A helical surface that mixes acidic, basic and greasy side chains poses a chemical problem: a binder must cover the hydrocarbon while paying for every polar group it takes out of water. Here that surface belonged to the flagellar protein FliJ from Marinobacterium, and the binder was an antibody Fv.

Target: MSRQRSQRLEVVLAVAERKRREAERFLAEARQRVSQGEQGIVQLENYLGEYQQQFTATGRQGVDIGALQARQAFMQKISDTMQQQEQALLQAREQVQQVQAYWQQTYAREKGIERLVEKARMDETRVKERKLQQELDERSQHVRPSYI

Starting design: VH: QVQLTESGPGLVAPSQSLSITCTVSGFSYLSLLVHWVRQPPGKGLEWLVVITSFGTTAYNSALKSRLSISKDNSKSQVFLKMNSLQTDDTAMYYCARNLIPYYWGQGTTLTVSS VL: DIELTQSPATLSVTPGDSVSLSCRASQSINFFLHWYQQKSHESPRLLIKYGDEGESGIPSRFSGSGSGTDFTLSINSVETEDFGMYFCQQDLSKPYTFGGGTKLEIK

Structure prediction before any mutation:
């Protein structure tokens, strides 16, 4: 039994398909990290908004330098945290672009191998049809009517 | 609550320069990511520029030679400057916050007319 | 630049109808496609982010689908408050770009 070229290429295709599916899983994971990062920033913005509203609503009487300094220090911490999360989010978005590029490579490779498999099958079919036609022609020469 | 307010000159002559200010209120006076987007009357939206909380900027390449963006975190303000104004720069100008614009100002109308 | 083509340009419907709005990108933008609503004399309102994630406070009748180049915003049982303009926006590549919009109007 000869190993057909199409059968050998099908093994390569199965590996390429598995790599493409893996790339799809990586892309889904990267997308989730972006969504989670955005939710985190929104939560910090909401928390800060509630803090500002509560501070204003308590109706401060007179000026207390210590209380103002504590408020400024807290606001600075929250601002620093938001800045760090924004940068992390931008990095996570860049990772999605990198995984997308990898996925495109795996997709293109899979499609290229699919075309090679299809071509090999077509070539093999053509050879089989030509050989069968030869066999039929030879048999019809051997099975001639006894009398014309 | 986060609120954005645009302010600008309203009416400007062609070839002049303009500055539009976006003031962010509510919180976070020290860290701002802000987009500028414009909308000509009766038309769609055109993204102009973004400035990140770290001061990194990215401009619409078609307008980059005429635009600049800067910010003053201590005042919670972002500034858009545009040079060489023409009548087709007439539009509503919006500032918007977050990486995917979620908080939008009410907009300020710029009319460029002689 | 990545061009976003929205269709149809105008969609006339009766309240209660279900509709779909199309946005097609000139090249793959993965899931970096967002949908906005803009009513007359108002600022844009973010509805859907990343193709299919409904923003907080958006009615559940709005849903998004698609990835790559073809995206759809679906409105199940249109209400009178839904009439207005709808824009798609991509932010995979700078410059960020918006589609030309679809006007949803009462028949």
């Amino acid at each position: 039994m000869s190993r057909q070229r199409s059968q050998r290429l099908e093994v390569v295709l199965a590996v390429a398909e598995r790599k493409r599916r893996e790339a799809e899983r990586f892309l889904a994971e990267a997308r989730q990290r972006v969504s989670q990062g955005e939710q985190g920033i929104v939560q910090l913005e909401n928390y800060l908004g509630e803090y500002q509203q509560q501070f204003t609503a308590t109706g401060r009487q007179g000026v207390d330098i210590g209380a103002l300094q504590a408020r400024q220090a807290f606001m600075q911490k929250i601002s620093d945290t938001m800045q760090q999360q924004e940068q992390a989010l931008l990095q996570a978005r860049e990772q999605v672009q990198q995984v997308q590029a990898y996925w495109q490579q795996t997709y293109a490779r899979e499609k290229g191998i699919e075309r090679l498999v299809e071509k090999a099958r077509m070539d093999e079919t053509r050879v089989k049809e030509r050989k069968l036609q030869q066999e039929l022609d030879e048999r019809s020469q051997h099975v001639r009517p006894s009398y014309i | 609550q986060v609120q954005l307010t645009e302010s600008g000159p309203g009416l400007v002559a062609p070839s002049q320069s303009l500055s539009i200010t976006c003031t962010v209120s509510g919180f976070s006076y020290l860290s701002l990511l802000v987009h500028w987007v414009r909308q000509p009357p009766g038309k769609g939206l055109e993204w102009l520029v973004v400035i990140t909380s770290f001061g990194t900027t990215a401009y619409n390449s078609a307008l980059k030679s005429r635009l600049s963006i800067s910010k003053d975190n201590s005042k919670s303000q972002v500034f858009l400057k545009m040079n060489s104004l023409q009548t087709d720069d007439t539009a509503m100008y919006y500032c918007a916050r977050n990486l995917i614009p979620y908080y939008w100002g009410q907009g300020t109308t710029l009319t460029v007319s002689s | 630049d990545i061009e976003l083509t929205q269709s149809p340009a105008t969609l006339s419907v009766t309240p209660g109808d279900s509709v779909s709005l199309s946005c097609r990108a000139s090249q793959s933008i993965n899931f970096f496609l967002h949908w906005y609503q803009q009513k007359s004399h108002e600022s844009p309102r973010l509805l859907i982010k990343y193709g299919d994630e409904g923003e907080s406070g958006i009615p559940s009748r709005f849903s998004g689908s698609g990835s790559g180049t073809d995206f759809t915003l679906s409105i199940n049982s249109v209400e009178t408050e839904d009439f207005g303009m709808y824009f798609c926006q991509q932010d995979l590549s700078k410059p960020y770009t918006f589609g030309g919009g679809t006007k949803l109007e009462i028949k």

Every structure and change in binding described here was computed, and none was measured. Numbering runs sequentially along each chain, not by an antibody convention. Binder residues are labelled heavy or light, and the rest are the target's.

## Heavy S53E, light S28D

Heavy S53 hydrogen-bonded to Q83 and E86, and light S28 to Q100. With both made acidic, the mutant was predicted to bind far more weakly and had no reliable pose. Repulsion between heavy E53 and E86 was a plausible cause. The starting design stayed.

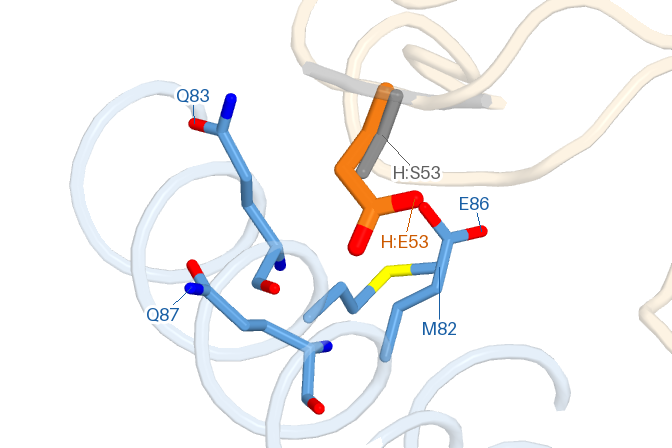
Heavy S53E, laid onto the earlier pose near Q83, E86 and Q87, with the old side chain gray, the new one orange and the target blue. The close-ups each come from a single predicted structure, whose polar contacts are dashed; the text follows the consensus of the predictions, so the two can differ.

## Heavy L30Y, L33S, F54A

Heavy L30 rested against S79, heavy L33 against E86 and heavy F54 against Q87. The modelled interface improved, and all three mutations were kept. Heavy Y30 still met S79, heavy A54 only grazed Q87, and heavy S33 hydrogen-bonded to E86, while heavy L32 settled against M82 and E86. A small polar neighbour may have suited that carboxylate better than leucine, though no mutation was tested alone.

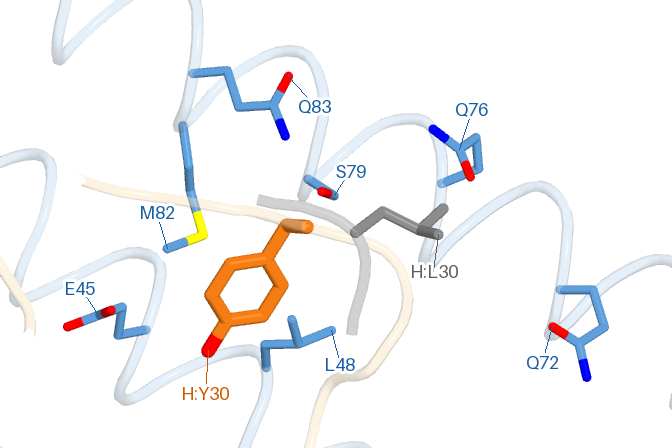
Heavy L30Y with E45, S79 and M82.

## Heavy I100E, light Y50H

Heavy I100 brushed E38 and R93, while light Y50 lay against V34 and E38. Predicted binding fell sharply, and the pair was dropped. Light H50 hydrogen-bonded to E38, but heavy E100 put a negative charge beside that same glutamate, probably at a cost.

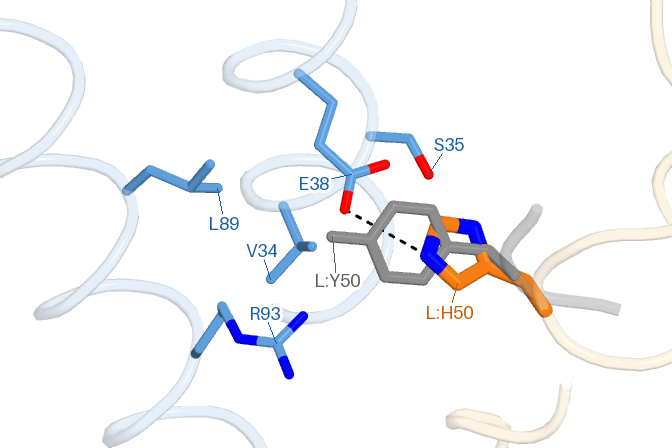
Light Y50H with V34, E38 and R93.

## Heavy S33D, L99I, light L92P

Heavy S33 bonded to E86, heavy L99 packed against L89, L90 and R93, and the backbone of light L92 bonded to Q97. The modelled interface deteriorated badly, leaving no trustworthy pose and nothing to keep. Aspartate may have repelled E86, or proline may have distorted the light loop.

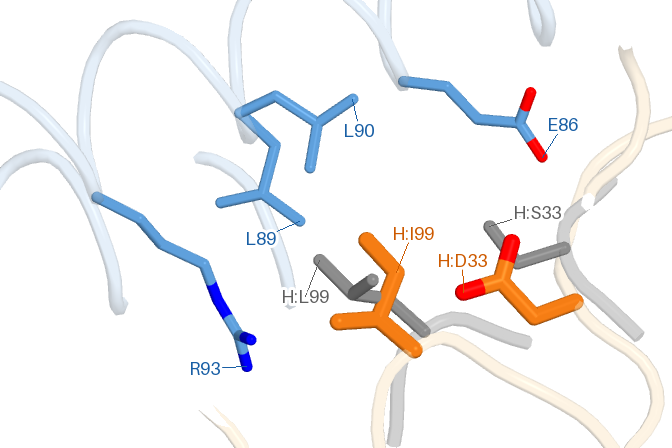
Heavy L99I and S33D with E86, L89, L90 and R93.

## Heavy S33N, L99V, light F32D

These mutations changed the same two heavy contacts, along with light F32, which covered R93 and V96. The mutant was predicted to bind much more weakly and was discarded. No convincing pose emerged, but replacing a ring with a carboxylate may have sacrificed nonpolar packing.

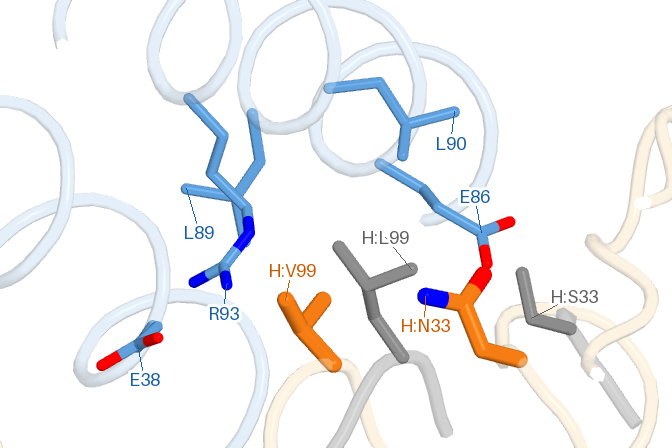
Heavy L99V and S33N with E86, L89, L90 and R93.

## Heavy L99V, light N30D

Heavy L99 sat on the L89 and L90 patch, and light N30 hydrogen-bonded to Q100. Tighter binding was predicted, making this the best design so far. Heavy V99 held the patch and also touched E86, while light D30 formed a salt bridge with R31, a likely source of the gain. Valine was therefore probably not the previous mutant's problem.

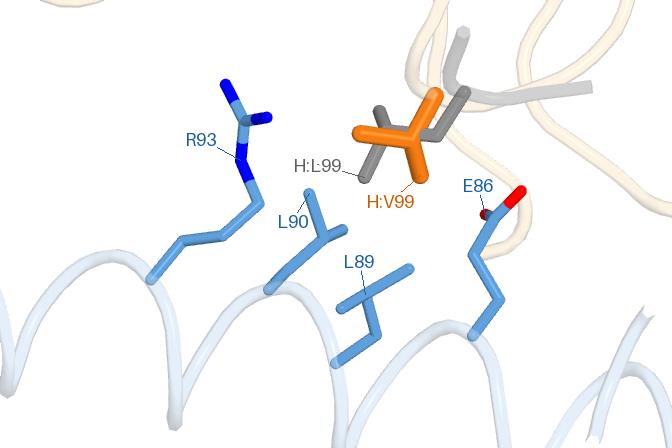
Heavy L99V with E86, L89, L90 and R93.

## Heavy Y29R, S31I

Heavy Y29 leaned on M75 and S79, and heavy S31 on Q83. Predicted binding was essentially unchanged, so neither mutation was adopted. Heavy R29 made a salt bridge with D80, while heavy I31 found no lasting contact. The new bridge may merely have offset lost packing.

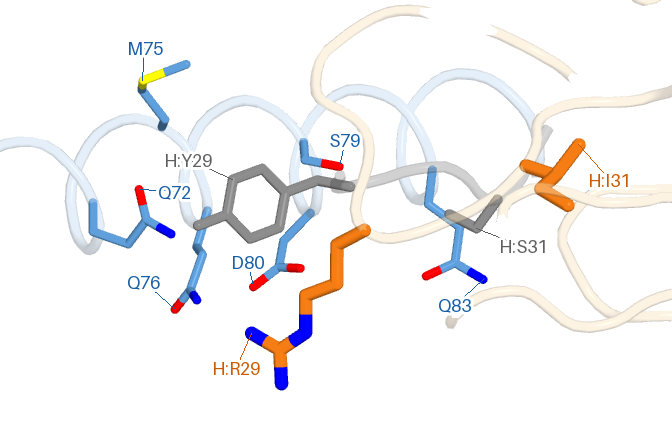
Heavy Y29R and S31I with M75, S79, D80 and Q83.

## Heavy Y103K, light F31Q, Y96D

Heavy Y103 hydrogen-bonded to E45, light F31 packed against R31 and V34, and light Y96 skimmed R93. The modelled interface deteriorated greatly, and the mutant was set aside. Light Q31 retained only R31, and neither new charge found a steady target partner. Removing three rings may have cost both packing and loop support.

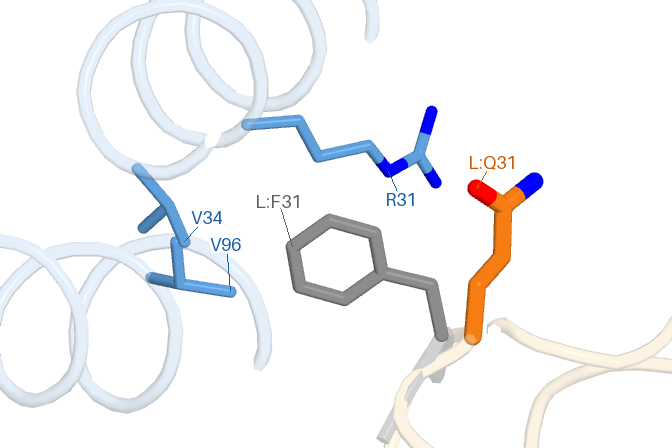
Light F31Q with R31, V34 and V96.

## Heavy S53D, R97N, Y103F

Heavy S53 bonded to E86 and Q87, while heavy R97 held E45 through a salt bridge and heavy Y103 through a hydrogen bond. Much weaker binding was predicted, with no dependable pose, so none was retained. The mutant removed two polar partners of E45 and again put an acid near E86; either could have hurt.

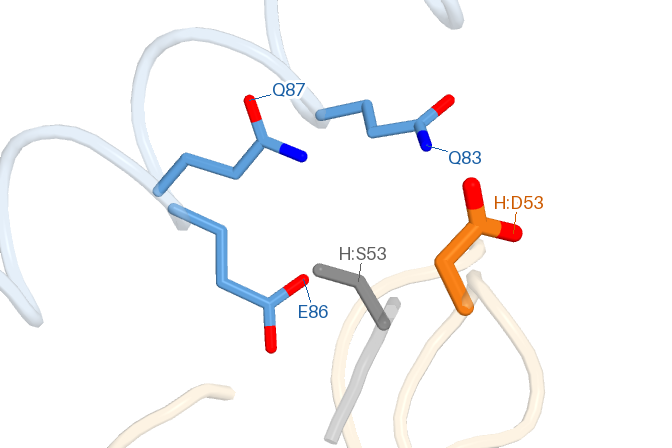
Heavy S53D with Q83, E86 and Q87.

## Heavy S53N, V99F

Heavy S53 bonded to E86 and Q87, and heavy V99 touched E86, L89, L90 and R93. This mutant was predicted to bind more weakly and was rejected. Heavy N53 lost the serine's hydrogen bonds, and heavy F99 reached I41 but left R93. Even without charge, a larger residue seemed a poor substitute for serine, though the ring may have shared the blame.

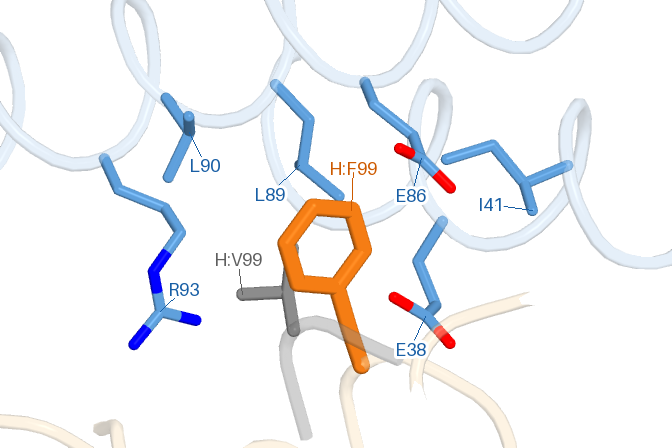
Heavy V99F with I41, L89, L90 and R93.

## Heavy Y29S, L32F, light F32G

Heavy Y29 contacted M75 and S79, heavy L32 contacted M82 and E86, and light F32 covered R93 and V96. The modelled interface deteriorated severely, its pose became uncertain, and the mutations were dropped. Losing the light F32 ring was again a suspect, as was crowding by heavy F32.

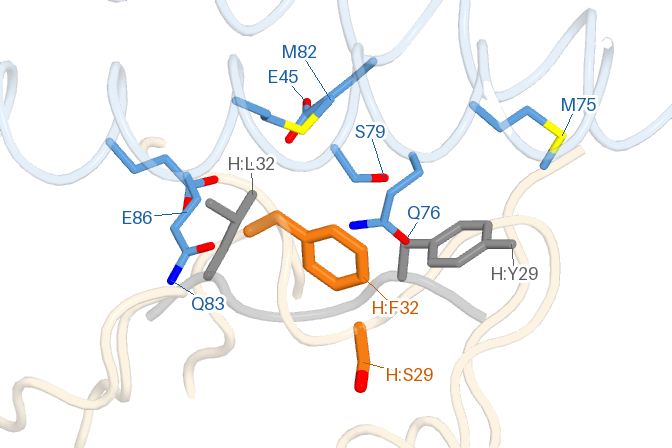
Heavy L32F and Y29S with M75, S79, M82 and E86.

## Heavy Y29R, S33A, T52N

Heavy Y29 lay on M75 and S79, heavy S33 bonded to E86, and heavy T52 touched L90. Predicted binding held about level, and the best design so far stood. Heavy R29 had no steady partner this time, and heavy N52 made only glancing contacts. Heavy A33 kept the backbone bond to E86, suggesting that smallness mattered more there than the hydroxyl.

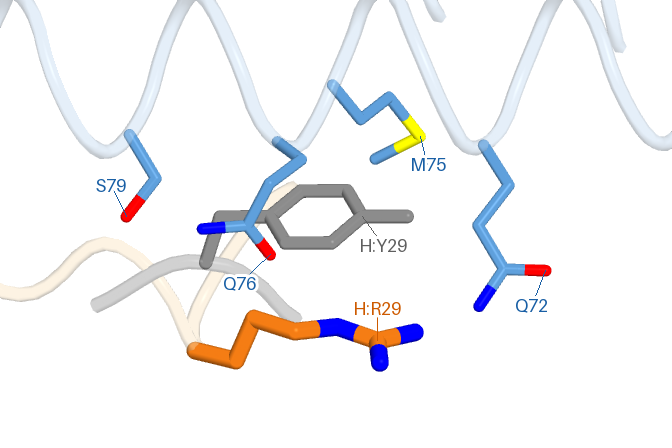
Heavy Y29R with Q72, M75, Q76 and S79.

## Heavy Y29W, S53D, V99P

Heavy Y29 met M75 and S79, heavy S53 bonded to E86 and Q87, and heavy V99 covered the leucine patch. The mutant was predicted to bind far more weakly, could not be placed reliably, and was discarded. An acid beside E86 was again a likely liability, and proline may have bent heavy CDR3.

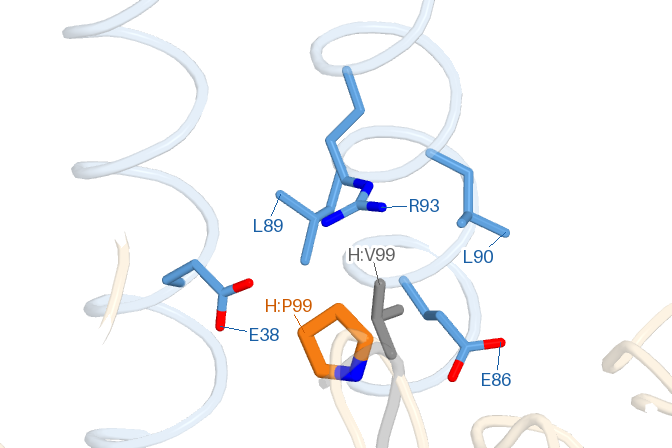
Heavy V99P, laid onto the earlier pose near E86, L89, L90 and R93.

## Heavy Y29F, light S28E, Y50H

Heavy Y29 touched M75 and S79, light S28 grazed Q100, and light Y50 packed against V34 and bonded to E38 and R93. The modelled interface was neither better nor worse, so nothing was carried forward. Heavy F29 kept M75, light E28 bonded to Q100, and light H50 made only faint contacts. That histidine was tolerated here pointed to heavy I100E as the earlier culprit.

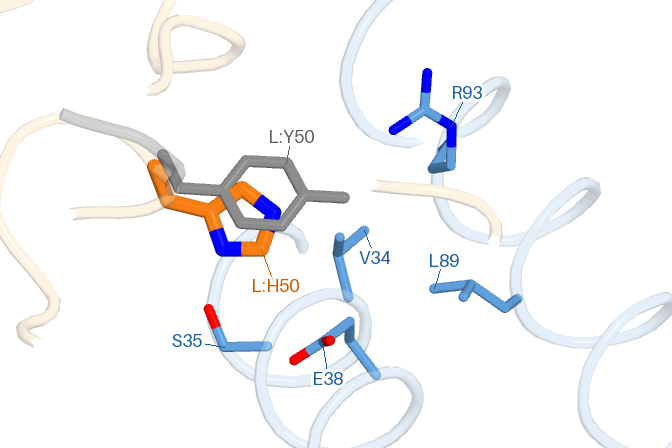
Light Y50H with V34, S35, E38 and R93.

## Heavy N98H, Y102R, light L92S

Heavy N98 scarcely reached E45, heavy Y102 had no steady target contact, and light L92 met Q97 through packing and a backbone bond. The mutant was predicted to bind more tightly, and all three mutations were kept. Heavy H98 hydrogen-bonded to E45, heavy R102 formed a salt bridge with E38, and both packed against V42. Light S92 added a side-chain bond to Q97. These gains probably outweighed heavy Y103 losing E45 and light K49 losing E38.

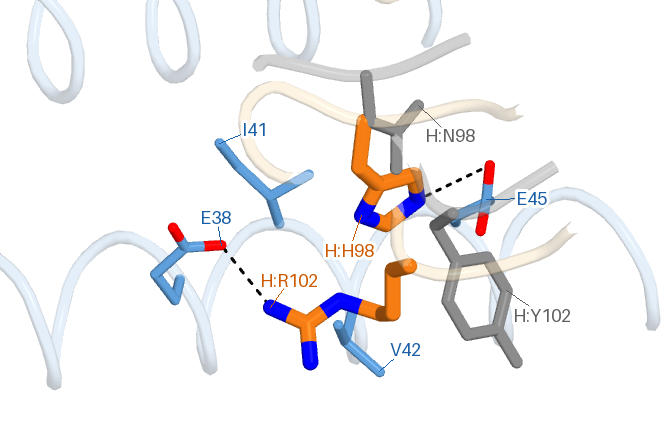
Heavy N98H and Y102R with E38, V42 and E45.

## What the target wants

That mutant was the best overall, with a confidently modelled interface and far tighter predicted binding than the start. It carried heavy L30Y, L33S, F54A, N98H, L99V and Y102R, with light N30D and L92S.

Final design: VH: QVQLTESGPGLVAPSQSLSITCTVSGFSYYSLSVHWVRQPPGKGLEWLVVITSAGTTAYNSALKSRLSISKDNSKSQVFLKMNSLQTDDTAMYYCARHVIPRYWGQGTTLTVSS VL: DIELTQSPATLSVTPGDSVSLSCRASQSIDFFLHWYQQKSHESPRLLIKYGDEGESGIPSRFSGSGSGTDFTLSINSVETEDFGMYFCQQDSSKPYTFGGGTKLEIK

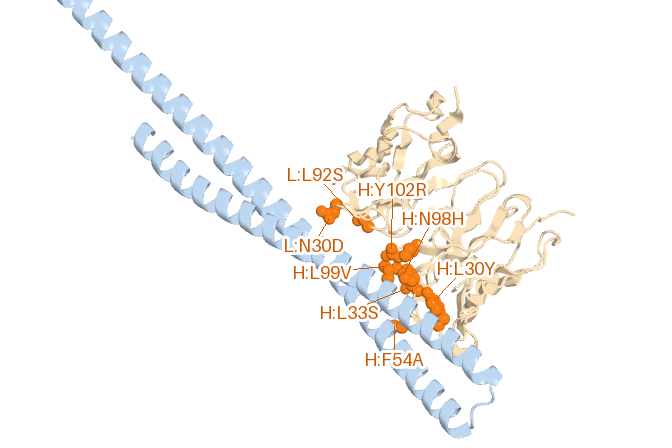
The final complex, with the target pale blue, the binder pale orange and the mutated side chains as orange spheres.

The predictions favored cations and hydrogen-bond donors facing the target's acids: heavy R97, H98 and Y30 at E45, and heavy R102 at E38. Near E86 they favored small residues, with serine at heavy 53 and serine or alanine at heavy 33. Acids belonged opposite arginines, light D30 at R31 and light D91 at R93, while light S92 supplied bonds to Q97.

For packing, they favored a compact aliphatic residue at heavy 99 against L89 and L90, heavy L32 against M82, and rings at light 31 and 32 over V34, V96 and the arginines. Heavy 29 was more permissive. Since the mutations came in groups, the warnings remain inferences: avoid acids beside E38 or E86, larger residues at heavy 53, prolines in the contacting loops, and loss of those light-chain rings.